Designing a minibinder for a Bifidobacterium longin domain-containing protein

The target is a longin domain-containing protein from Bifidobacterium, possibly just one domain of it: MKPGTPLRRERVTTMSDEYVFHSWRWNRIPSNDGYLYLEMSQNPVPYHIARCFEGEIDDHTCQALALSSCRISCMATDVVRGRMPSSKLQRTATGQCLKRLDTMCIILERESRKNPERGHPMGILPVVPQSINGMLVSPTRLETTAHLTIGFVHHWVNIVLQCNGSRWMCVLADVG

The starting binder is: MSKLLEIIEEAIDEVTDPEDKIRLIFLYDALKYGKDKGTLSEEEMKSMAKFFLETIAPDFPPAKEYIKKID

Backbone model:
Amino acid sequence: MKPGTPLRRERVTTMSDEYVFHSWRWNRIPSNDGYLYLEMSQNPVPYHIARCFEGEIDDHTCQALALSSCRISCMATDVVRGRMPSSKLQRTATGQCLKRLDTMCIILERESRKNPERGHPMGILPVVPQSINGMLVSPTRLETTAHLTIGFVHHWVNIVLQCNGSRWMCVLADVG
Amino acid sequence: MSKLLEIIEEAIDEVTDPEDKIRLIFLYDALKYGKDKGTLSEEEMKSMAKFFLETIAPDFPPAKEYIKKID
């Protein structure tokens, strides 16, 4: 029996790839821009969502997706650092996504046990969102990167939202 | 012209995988927007770029050399 070899992710090339390359070459990538107003942030959180396809998306819908991505980014960070159970994301993230967050939490908890004596001031500080950048790779798939801070430390979180008919679900949350 | 944006542009030209190329175009667009609007500092731009390049490095080994250029 062969040792476990990591499976490579299958990639699908679409006609939108050529649209994005053409748009970038002419410096004309369309976007929806705006601000999110969150209770936990004193300043509005800017978002910039590029589109990788022809057509338009409603501004209200785009803002709602940016808000969902922002909230999931903050919650995922809190799950990974042990401040929130992953079940709080049960309605908005896939089971596989939750498993990955739980695994990362266990890893970080084990690392903390190696240095148990001092409380970490950053562990009690809130996550504060700073900005959302994203790309609608299709009308049903949004990829974002959230810029977050915990104290003075900057963090980046990748979120992928995928529409499965009528609901958008987080299928990937990579906490950096 | 920002040297960071030039580095990312070179990486875009070198990468052949369409999804990785699109990720770098996303990075370029986000960096330029953040610079123009004043929402990203130079250090934040470098940090974001390194994060993106590290994400694609398994499929694009030259990303490691571009990360060194950013520093």
């Amino acid at each position: 029996m062969k040792p476990g070899t990591p499976l490579r992710r299958e990639r699908v090339t679409t006609m939108s790839d050529e649209y994005v390359f053409h748009s970038w070459r002419w410096n004309r990538i369309p976007s929806n821009d705006g601000y999110l107003y969150l209770e936990m942030s004193q300043n509005p959180v800017p978002y910039h969502i590029a589109r990788c396809f022809e057509g338009e998306i409603d501004d209200h819908t785009c803002q709602a997706l940016a808000l969902s991505s922002c909230r999931i980014s903050c919650m995922a960070t809190d799950v990974v650092r042990g401040r929130m159970p992953s079940s709080k994301l049960q309605r908005t993230a896939t089971g596989q996504c939750l498993k990955r967050l739980d695994t990362m939490c266990i890893i970080l908890e084990r690392e903390s046990r190696k240095n148990p004596e001092r409380g970490h001031p950053m562990g009690i500080l809130p996550v504060v969102p700073q900005s959302i950048n994203g790309m609608l790779v299709s009308p049903t798939r949004l990829e974002t990167t959230a810029h977050l801070t915990i104290g003075f430390v900057h963090h980046w979180v990748n979120i992928v939202l995928q529409c499965n008919g009528s609901r958008w679900m987080c299928v990937l949350a990579d906490v950096g | 012209m920002s040297k960071l944006l030039e580095i990312i542009e070179e990486a875009i030209d070198e990468v052949t995988d369409p999804e990785d190329k699109i990720r770098l175009i996303f990075l370029y667009d986000a960096l330029k927007y953040g610079k123009d609007k004043g929402t990203l500092s130079e250090e934040e731009m470098k940090s974001m770029a390194k994060f993106f390049l590290e994400t694609i490095a398994p499929d694009f080994p030259p990303a490691k050399e571009y990360i060194k250029k950013i520093d």

All structures and outcomes here are computed, not measured, and real binding may differ.

1. Problem: With the starting binder as the baseline, what follows from D20N and F26Y in helix 2, plus F51L in helix 3? Solution: The candidate is predicted to diminish binding sharply. Binder Tyr26 keeps phenylalanine's packing on target Asn133, Gly134 and Met135 and adds hydrogen bonds to Asn133 and Thr145. But binder Leu51 retains only target Trp156, losing Thr145, Asn158 and Gly176, and position 20 makes no steady contact either way. The new bonds may not repay the lost ring.

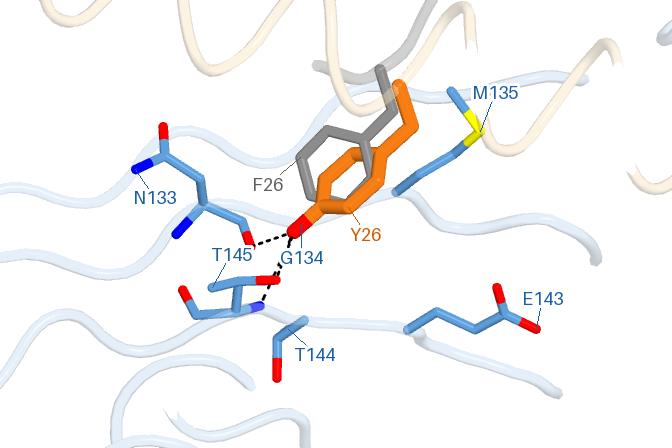
F26Y beside target Asn133, Met135 and Thr145, with the old side chain gray, the new one orange and target residues blue. Throughout, dashed lines are the polar contacts of just the one model drawn; the text follows the consensus of the predictions, so the two can differ.

2. Problem: How does the binder take I12R and D13K in helix 1, with A30M and Y33W in helix 2? Solution: Predicted binding diminishes greatly, and the pose shifts. Binder position 12 moves from target Trp24 to Trp26, while Lys13 finds no steady partner. Binder Met30 stays on target Asn133, and Trp33 trades Asp33 for Pro46 and Tyr47 while hydrogen bonding to His48. Packing on target Phe21 also disappears, suggesting a loosened hydrophobic grip.

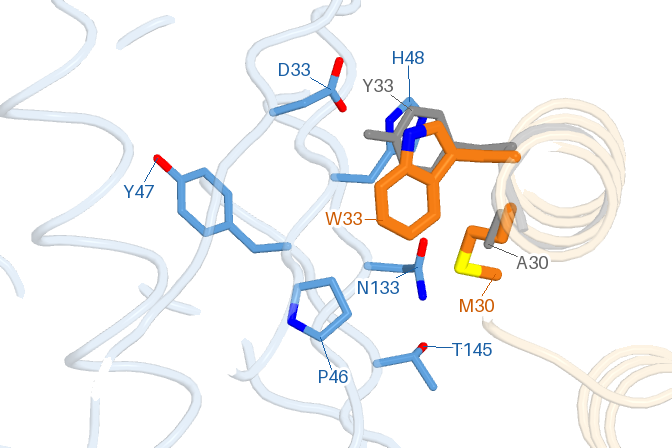
Y33W and A30M near target Asp33, His48 and Asn133.

3. Problem: What happens with F26G and A30F in helix 2, plus F52I and D59E in helix 3? Solution: The set is predicted to diminish binding severely. Lacking a side chain, binder Gly26 only grazes target Met135, and Phe30 merely inherits alanine's contact with Asn133. Binder Ile52 loosens the contact with target Thr145, while position 59 remains unengaged. A ring added one turn away apparently cannot replace Phe26.

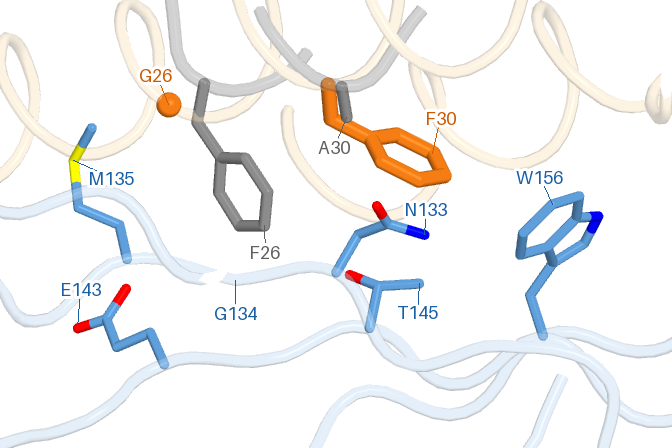
F26G and A30F near target Asn133, Gly134 and Met135.

4. Problem: Consider D20Y in helix 2, with M48N and F51I in helix 3. Where does that leave the binder? Solution: Modelled binding diminishes steeply, and no reliable pose emerges. In the baseline, binder Asp20 has no steady partner, but Met48 and Phe51 both cover target Thr145 and Trp156. Polar asparagine and smaller, branched isoleucine probably cover that strand surface poorly.

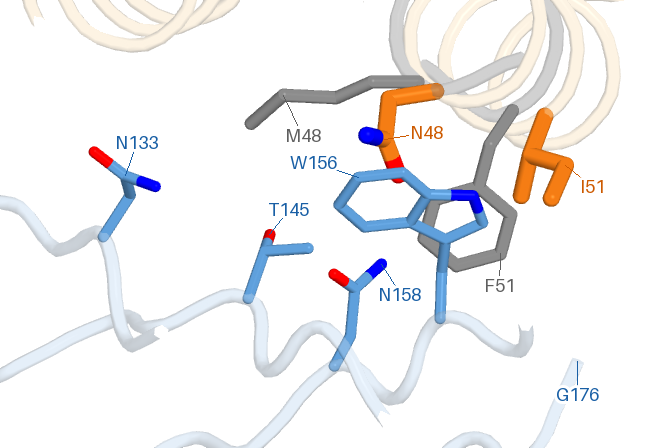
F51I and M48N, overlaid on the baseline's pose, near target Thr145 and Trp156.

5. Problem: What comes of Y28L and Y33M in helix 2, together with M48V in helix 3? Solution: These replacements are expected to diminish binding greatly, leaving the pose uncertain. The baseline rests binder Tyr28 on target Trp24, Tyr33 on Asp33 and His48, and Met48 on Thr145 and Trp156. Each new side chain is smaller, so lost packing is plausible, though no single replacement can be blamed.

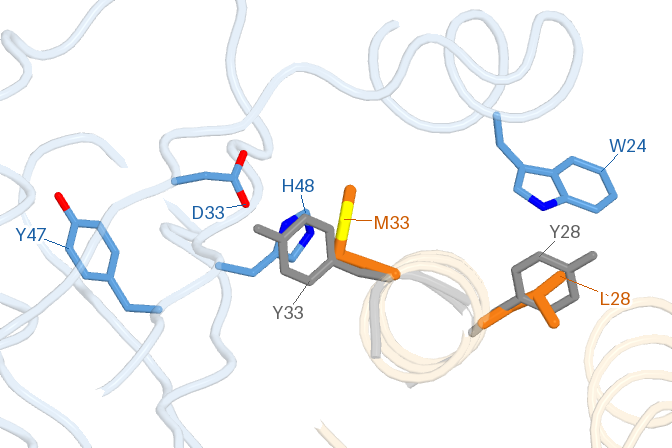
Y33M and Y28L near target Trp24, Asp33 and His48.

6. Problem: How do D13E in helix 1, D20M in helix 2 and F52N in helix 3 fare? Solution: Together they are predicted to boost binding, and the candidate becomes the baseline. Where binder Phe52 packed on target Thr145, Asn52 hydrogen bonds to Thr145 and Asn158. An amide can donate and accept hydrogen bonds, which plausibly suits these polar neighbors. Binder position 13 still just brushes target Trp24, and position 20 remains unengaged. Elsewhere, binder Leu40 reaches target Trp156 and Phe51 reaches Asp174. Credit belongs to the set.

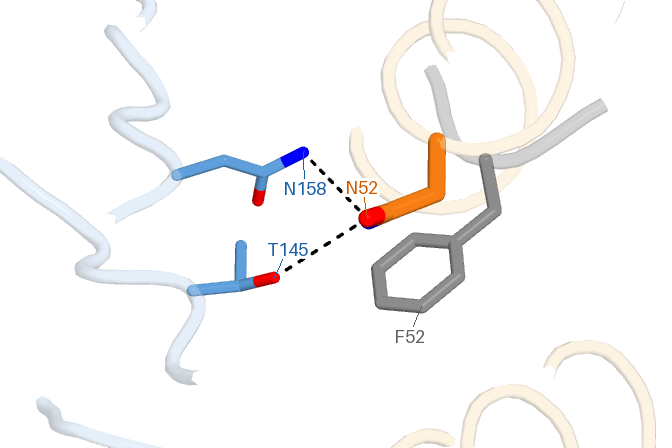
F52N beside target Thr145 and Asn158.

7. Problem: What is the effect of I22L, F26Y and Y33M in helix 2, with N52S in helix 3? Solution: The prediction is greatly diminished binding, with no dependable pose. In the baseline, binder Ile22 meets target Asp17, Phe26 meets Met135, and Tyr33 meets Asp33 and His48. Serine may also be too short for the hydrogen bonds of binder Asn52. Even modest replacements may add up when each disturbs a contact.

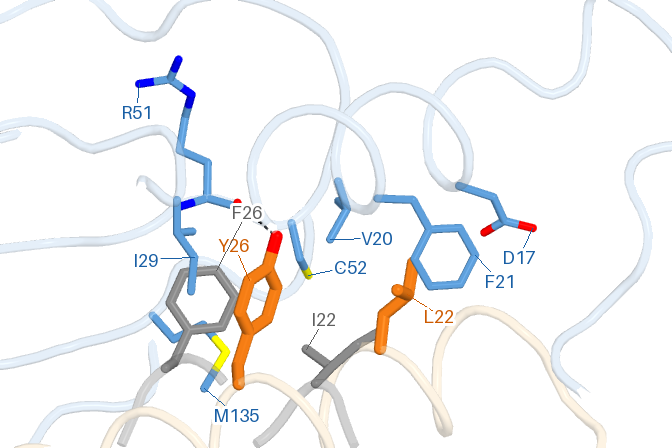
F26Y and I22L near target Asp17, Val20 and Met135.

8. Problem: Now take Y28F in helix 2, with E44L, M48F and T55S in helix 3. What results? Solution: The combination is expected to boost binding, and all four replacements join the baseline. Binder Phe28 packs on target Trp24, which tyrosine had only been brushing. Binder Leu44 keeps target His154, giving up glutamate's hydrogen bond there and its contact with His147. Binder Phe48 takes over methionine's place on target Thr145 and Trp156, while Ser55 only skims Asn158 and Asn52 loses its bond to that residue. Better nonpolar packing against the target's rings may outweigh the lost bonds.

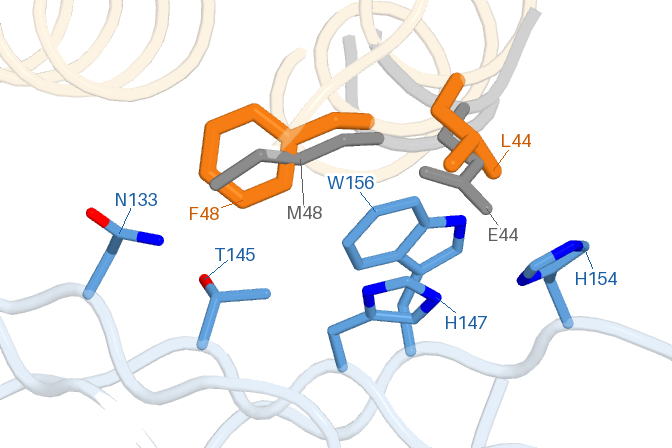
E44L and M48F near target Thr145, His154 and Trp156.

9. Problem: What do E13L in helix 1 and L44E and S47V in helix 3 bring? Solution: They are predicted to diminish binding. Binder Leu13 gains packing on target Phe21, but Glu44 only skims His154, where leucine sat snugly. Binder Val47 still touches target Trp156 but lacks the hydroxyl for serine's hydrogen bond. The helix 3 losses seem to exceed the helix 1 gain.

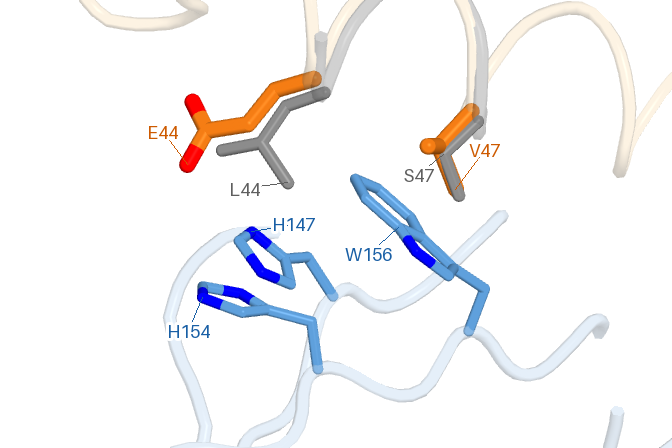
L44E and S47V near target His147, His154 and Trp156.

10. Problem: How does the design respond to E13K in helix 1, with K21V and K32L in helix 2? Solution: Predicted binding is essentially unchanged, and the baseline stays. Binder positions 13 and 32 lose only glancing contacts, with target Phe21 and Trp24 and with Asn27 respectively. The shorter binder Val21 eases off target Phe21, while Ile22 picks up Ser16. These contacts appear peripheral, or their changes cancel.

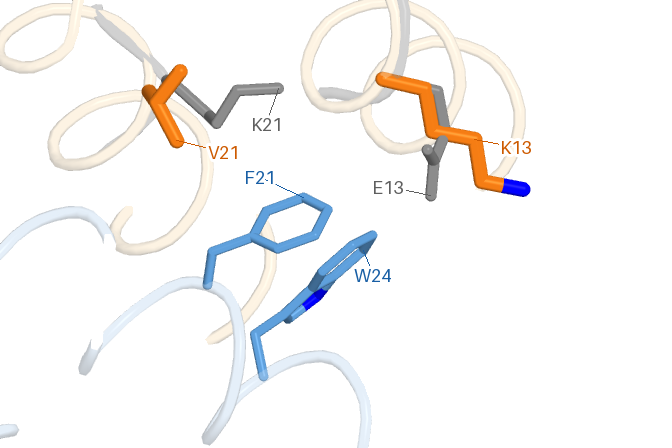
K21V and E13K near target Phe21 and Trp24.

11. Problem: Suppose helix 2 takes I25R and Y33N, a loop L40K, and helix 3 F51Y. What then? Solution: Binding is expected to diminish heavily, and the binder cannot be reliably placed. The baseline nestles binder Ile25 among target Val20, Phe21 and Trp24, a greasy patch probably ill suited to arginine's charge. Binder position 33 also loses the ring that lay on target His48, and Phe51 gains a hydroxyl to accommodate. Binder Leu40 only grazed target Trp156.

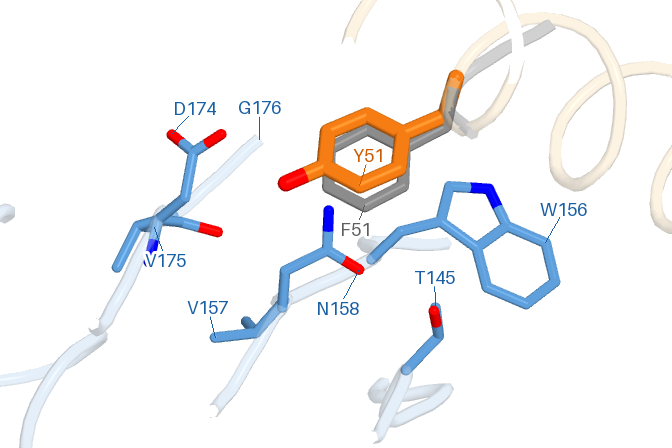
F51Y, overlaid on the baseline's pose, near target Trp156, Asn158 and Gly176.

12. Problem: Where do K21Q in helix 2, L40F in the loop, and F48Y and N52D in helix 3 lead? Solution: They lead to sharply diminished predicted binding and an unresolved pose. Binder Lys21 lay on target Phe21, and Leu40 scarcely met Trp156. The other replacements put a hydroxyl and a charge where binder Phe48 and Asn52 meet target Thr145. Burying such groups without partners is costly, which may matter here.

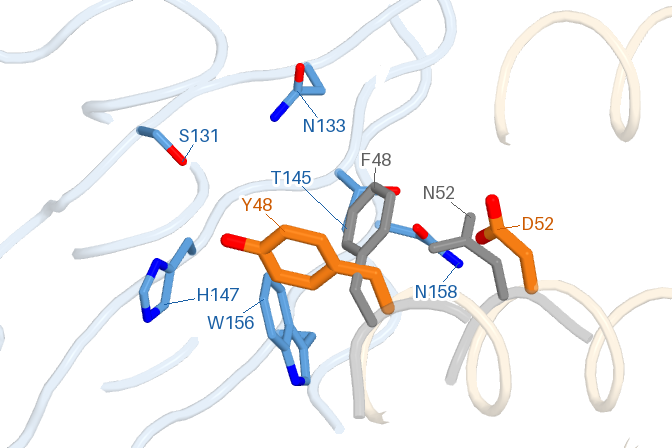
F48Y and N52D, overlaid on the baseline's pose, near target Thr145, Trp156 and Asn158.

13. Problem: What about E19D, F26L and D29H in helix 2, alongside L44E in helix 3? Solution: The candidate is predicted to diminish binding, and its pose shifts. Binder Phe26 had settled among target Val20, Ala50, Arg51, Cys52 and Met135, whereas Leu26 lies on Asn133, Gly134 and Glu143. Binder His29 loses aspartate's packing on target Ile29 and its hydrogen bond to His48, and Glu44 leaves His154. A new bond from the previously unengaged binder position 19 to target Asn133 apparently cannot compensate.

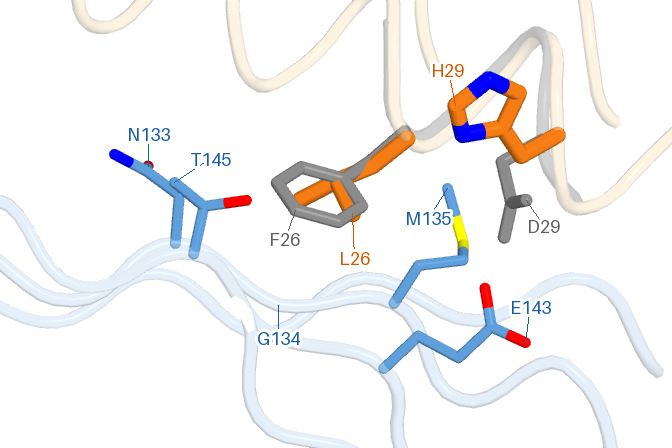
F26L and D29H, with the baseline overlaid on the candidate's pose, near target Asn133, Met135 and Glu143.

14. Problem: How do E9N in helix 1, R23S in helix 2 and F48W in helix 3 play out? Solution: Computed binding diminishes drastically, with no trustworthy pose. Binder Glu9 lay against target Trp24, and Arg23 formed a salt bridge with Glu143 that serine cannot reproduce. Tryptophan may also be too bulky where binder Phe48 meets target Thr145 and Trp156.

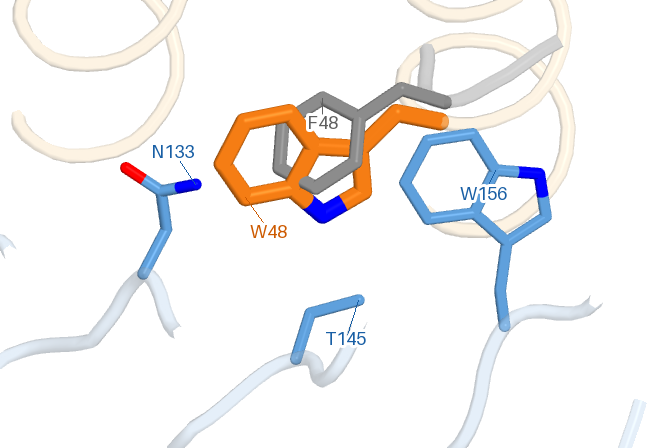
F48W, overlaid on the baseline's pose, near target Asn133, Thr145 and Trp156.

15. Problem: What follows from I12Y in helix 1, F26W in helix 2 and F51M in helix 3? Solution: This trio is expected to diminish binding greatly, and its placement is uncertain. Larger rings replace binder Ile12, against target Phe21 and Trp24, and Phe26, in its niche by Met135. Flexible methionine replaces the flat binder Phe51 on target Trp156. All remain largely hydrophobic, suggesting that shape matters too.

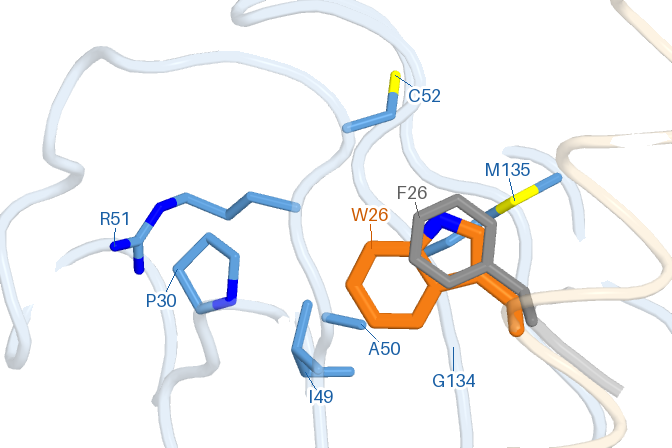
F26W, overlaid on the baseline's pose, near target Ala50, Arg51, Cys52 and Met135.

16. Problem: What happens when I12V in helix 1 accompanies L44F, S47K and F51L in helix 3? Solution: Predicted binding diminishes steeply, and no convincing pose forms. Valine trims binder position 12 beside target Trp24, while phenylalanine enlarges position 44 beside His154. Binder Ser47 and Phe51 both engaged target Trp156, so exchanging a small hydroxyl for a long cation, and a ring for leucine, may spoil that fit.

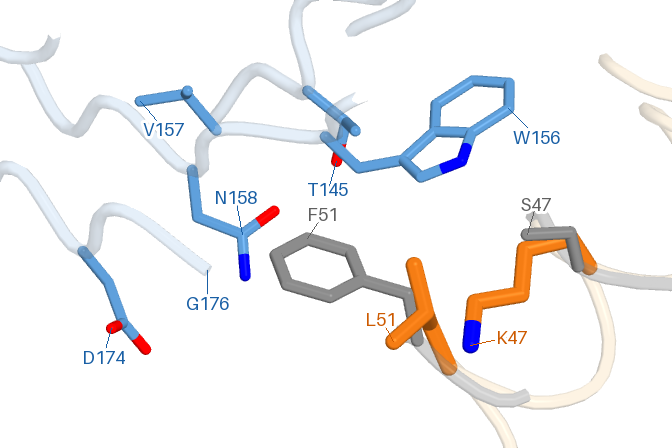
F51L and S47K near target Thr145, Trp156 and Asn158.

17. Problem: What do R23F and F26K in helix 2 do, together with S47E in helix 3? Solution: They are predicted to diminish binding severely, leaving no reliable pose. Binder Phe23 cannot form arginine's salt bridge with target Glu143. Binder Lys26 would bring a charge into a largely nonpolar niche, close to target Arg51, and Glu47 would put another beside Trp156. Any of these mismatches could contribute.

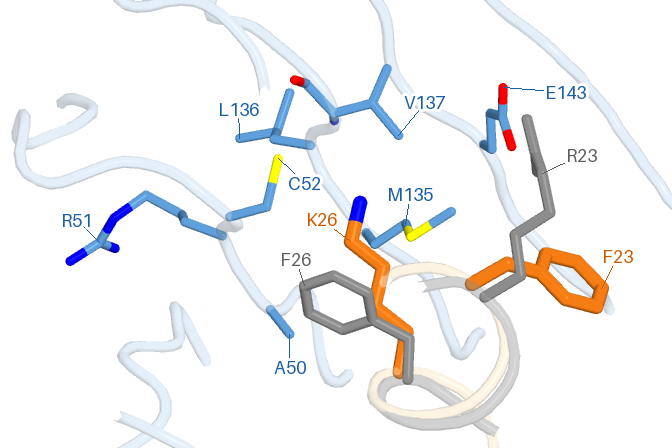
F26K and R23F, overlaid on the baseline's pose, near target Arg51, Met135 and Glu143.

18. Problem: How do I22E and F26M in helix 2 fare with L44Y in helix 3? Solution: Modelled binding diminishes greatly, and the binder docks differently. Binder Glu22 loses isoleucine's contacts with target Val20 and Asp17, whose like charge may repel it. Binder Met26 moves to target His154 and Trp156, while Tyr44 leaves His154 to hydrogen bond with Asn133 and Thr145. New contacts in another pose need not mean a better design.

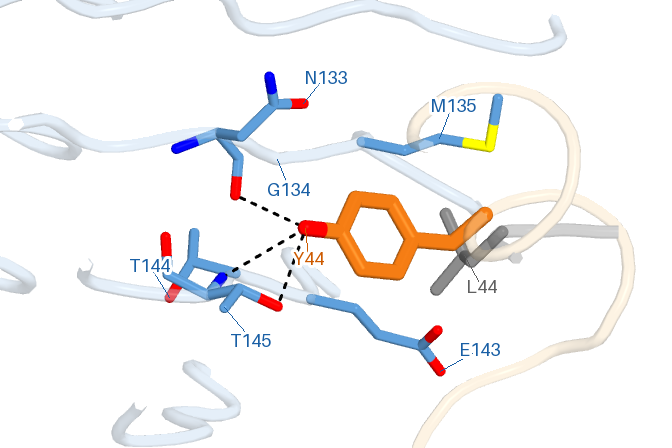
L44Y, with the baseline overlaid on the candidate's pose, near target Asn133, Met135 and Thr145.

The best design is candidate 8, carrying D13E, D20M, Y28F, E44L, M48F, F52N and T55S. Its modelled interface is confident, and these replacements are predicted to boost binding greatly over the start.

Its sequence is: MSKLLEIIEEAIEEVTDPEMKIRLIFLFDALKYGKDKGTLSEELMKSFAKFNLESIAPDFPPAKEYIKKID

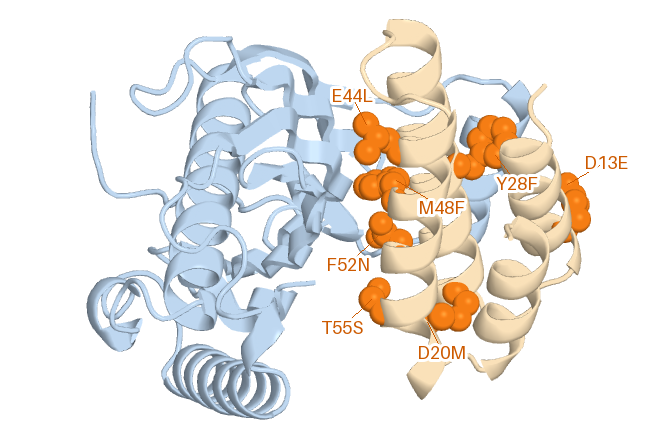
The final complex, with the target pale blue, the binder pale orange and side chains that differ from the start as orange spheres.

What does this target want? Since replacements always came in groups, individual preferences are inferences. Against the target's helical patch of Val20, Phe21 and Trp24, the predictions favor nonpolar binder residues: Ile12, Ile22, Ile25 and Phe28. On the target's strands, they favor binder Phe26 by Met135, Tyr33 on His48, Leu44 on His154, and Phe48 and Phe51 over Thr145 and Trp156. They also favor well-placed polar pairs, with binder Arg23 meeting target Glu143, Asp29 meeting His48, Ser47 meeting Trp156 and Asn52 meeting Thr145.

Binder positions 13, 21 and 32 appear more tolerant. The predictions argue against replacing binder Phe26, Tyr33 or Phe51, even with similar residues, against enlarging Phe48, and against putting charges into the hydrophobic contacts.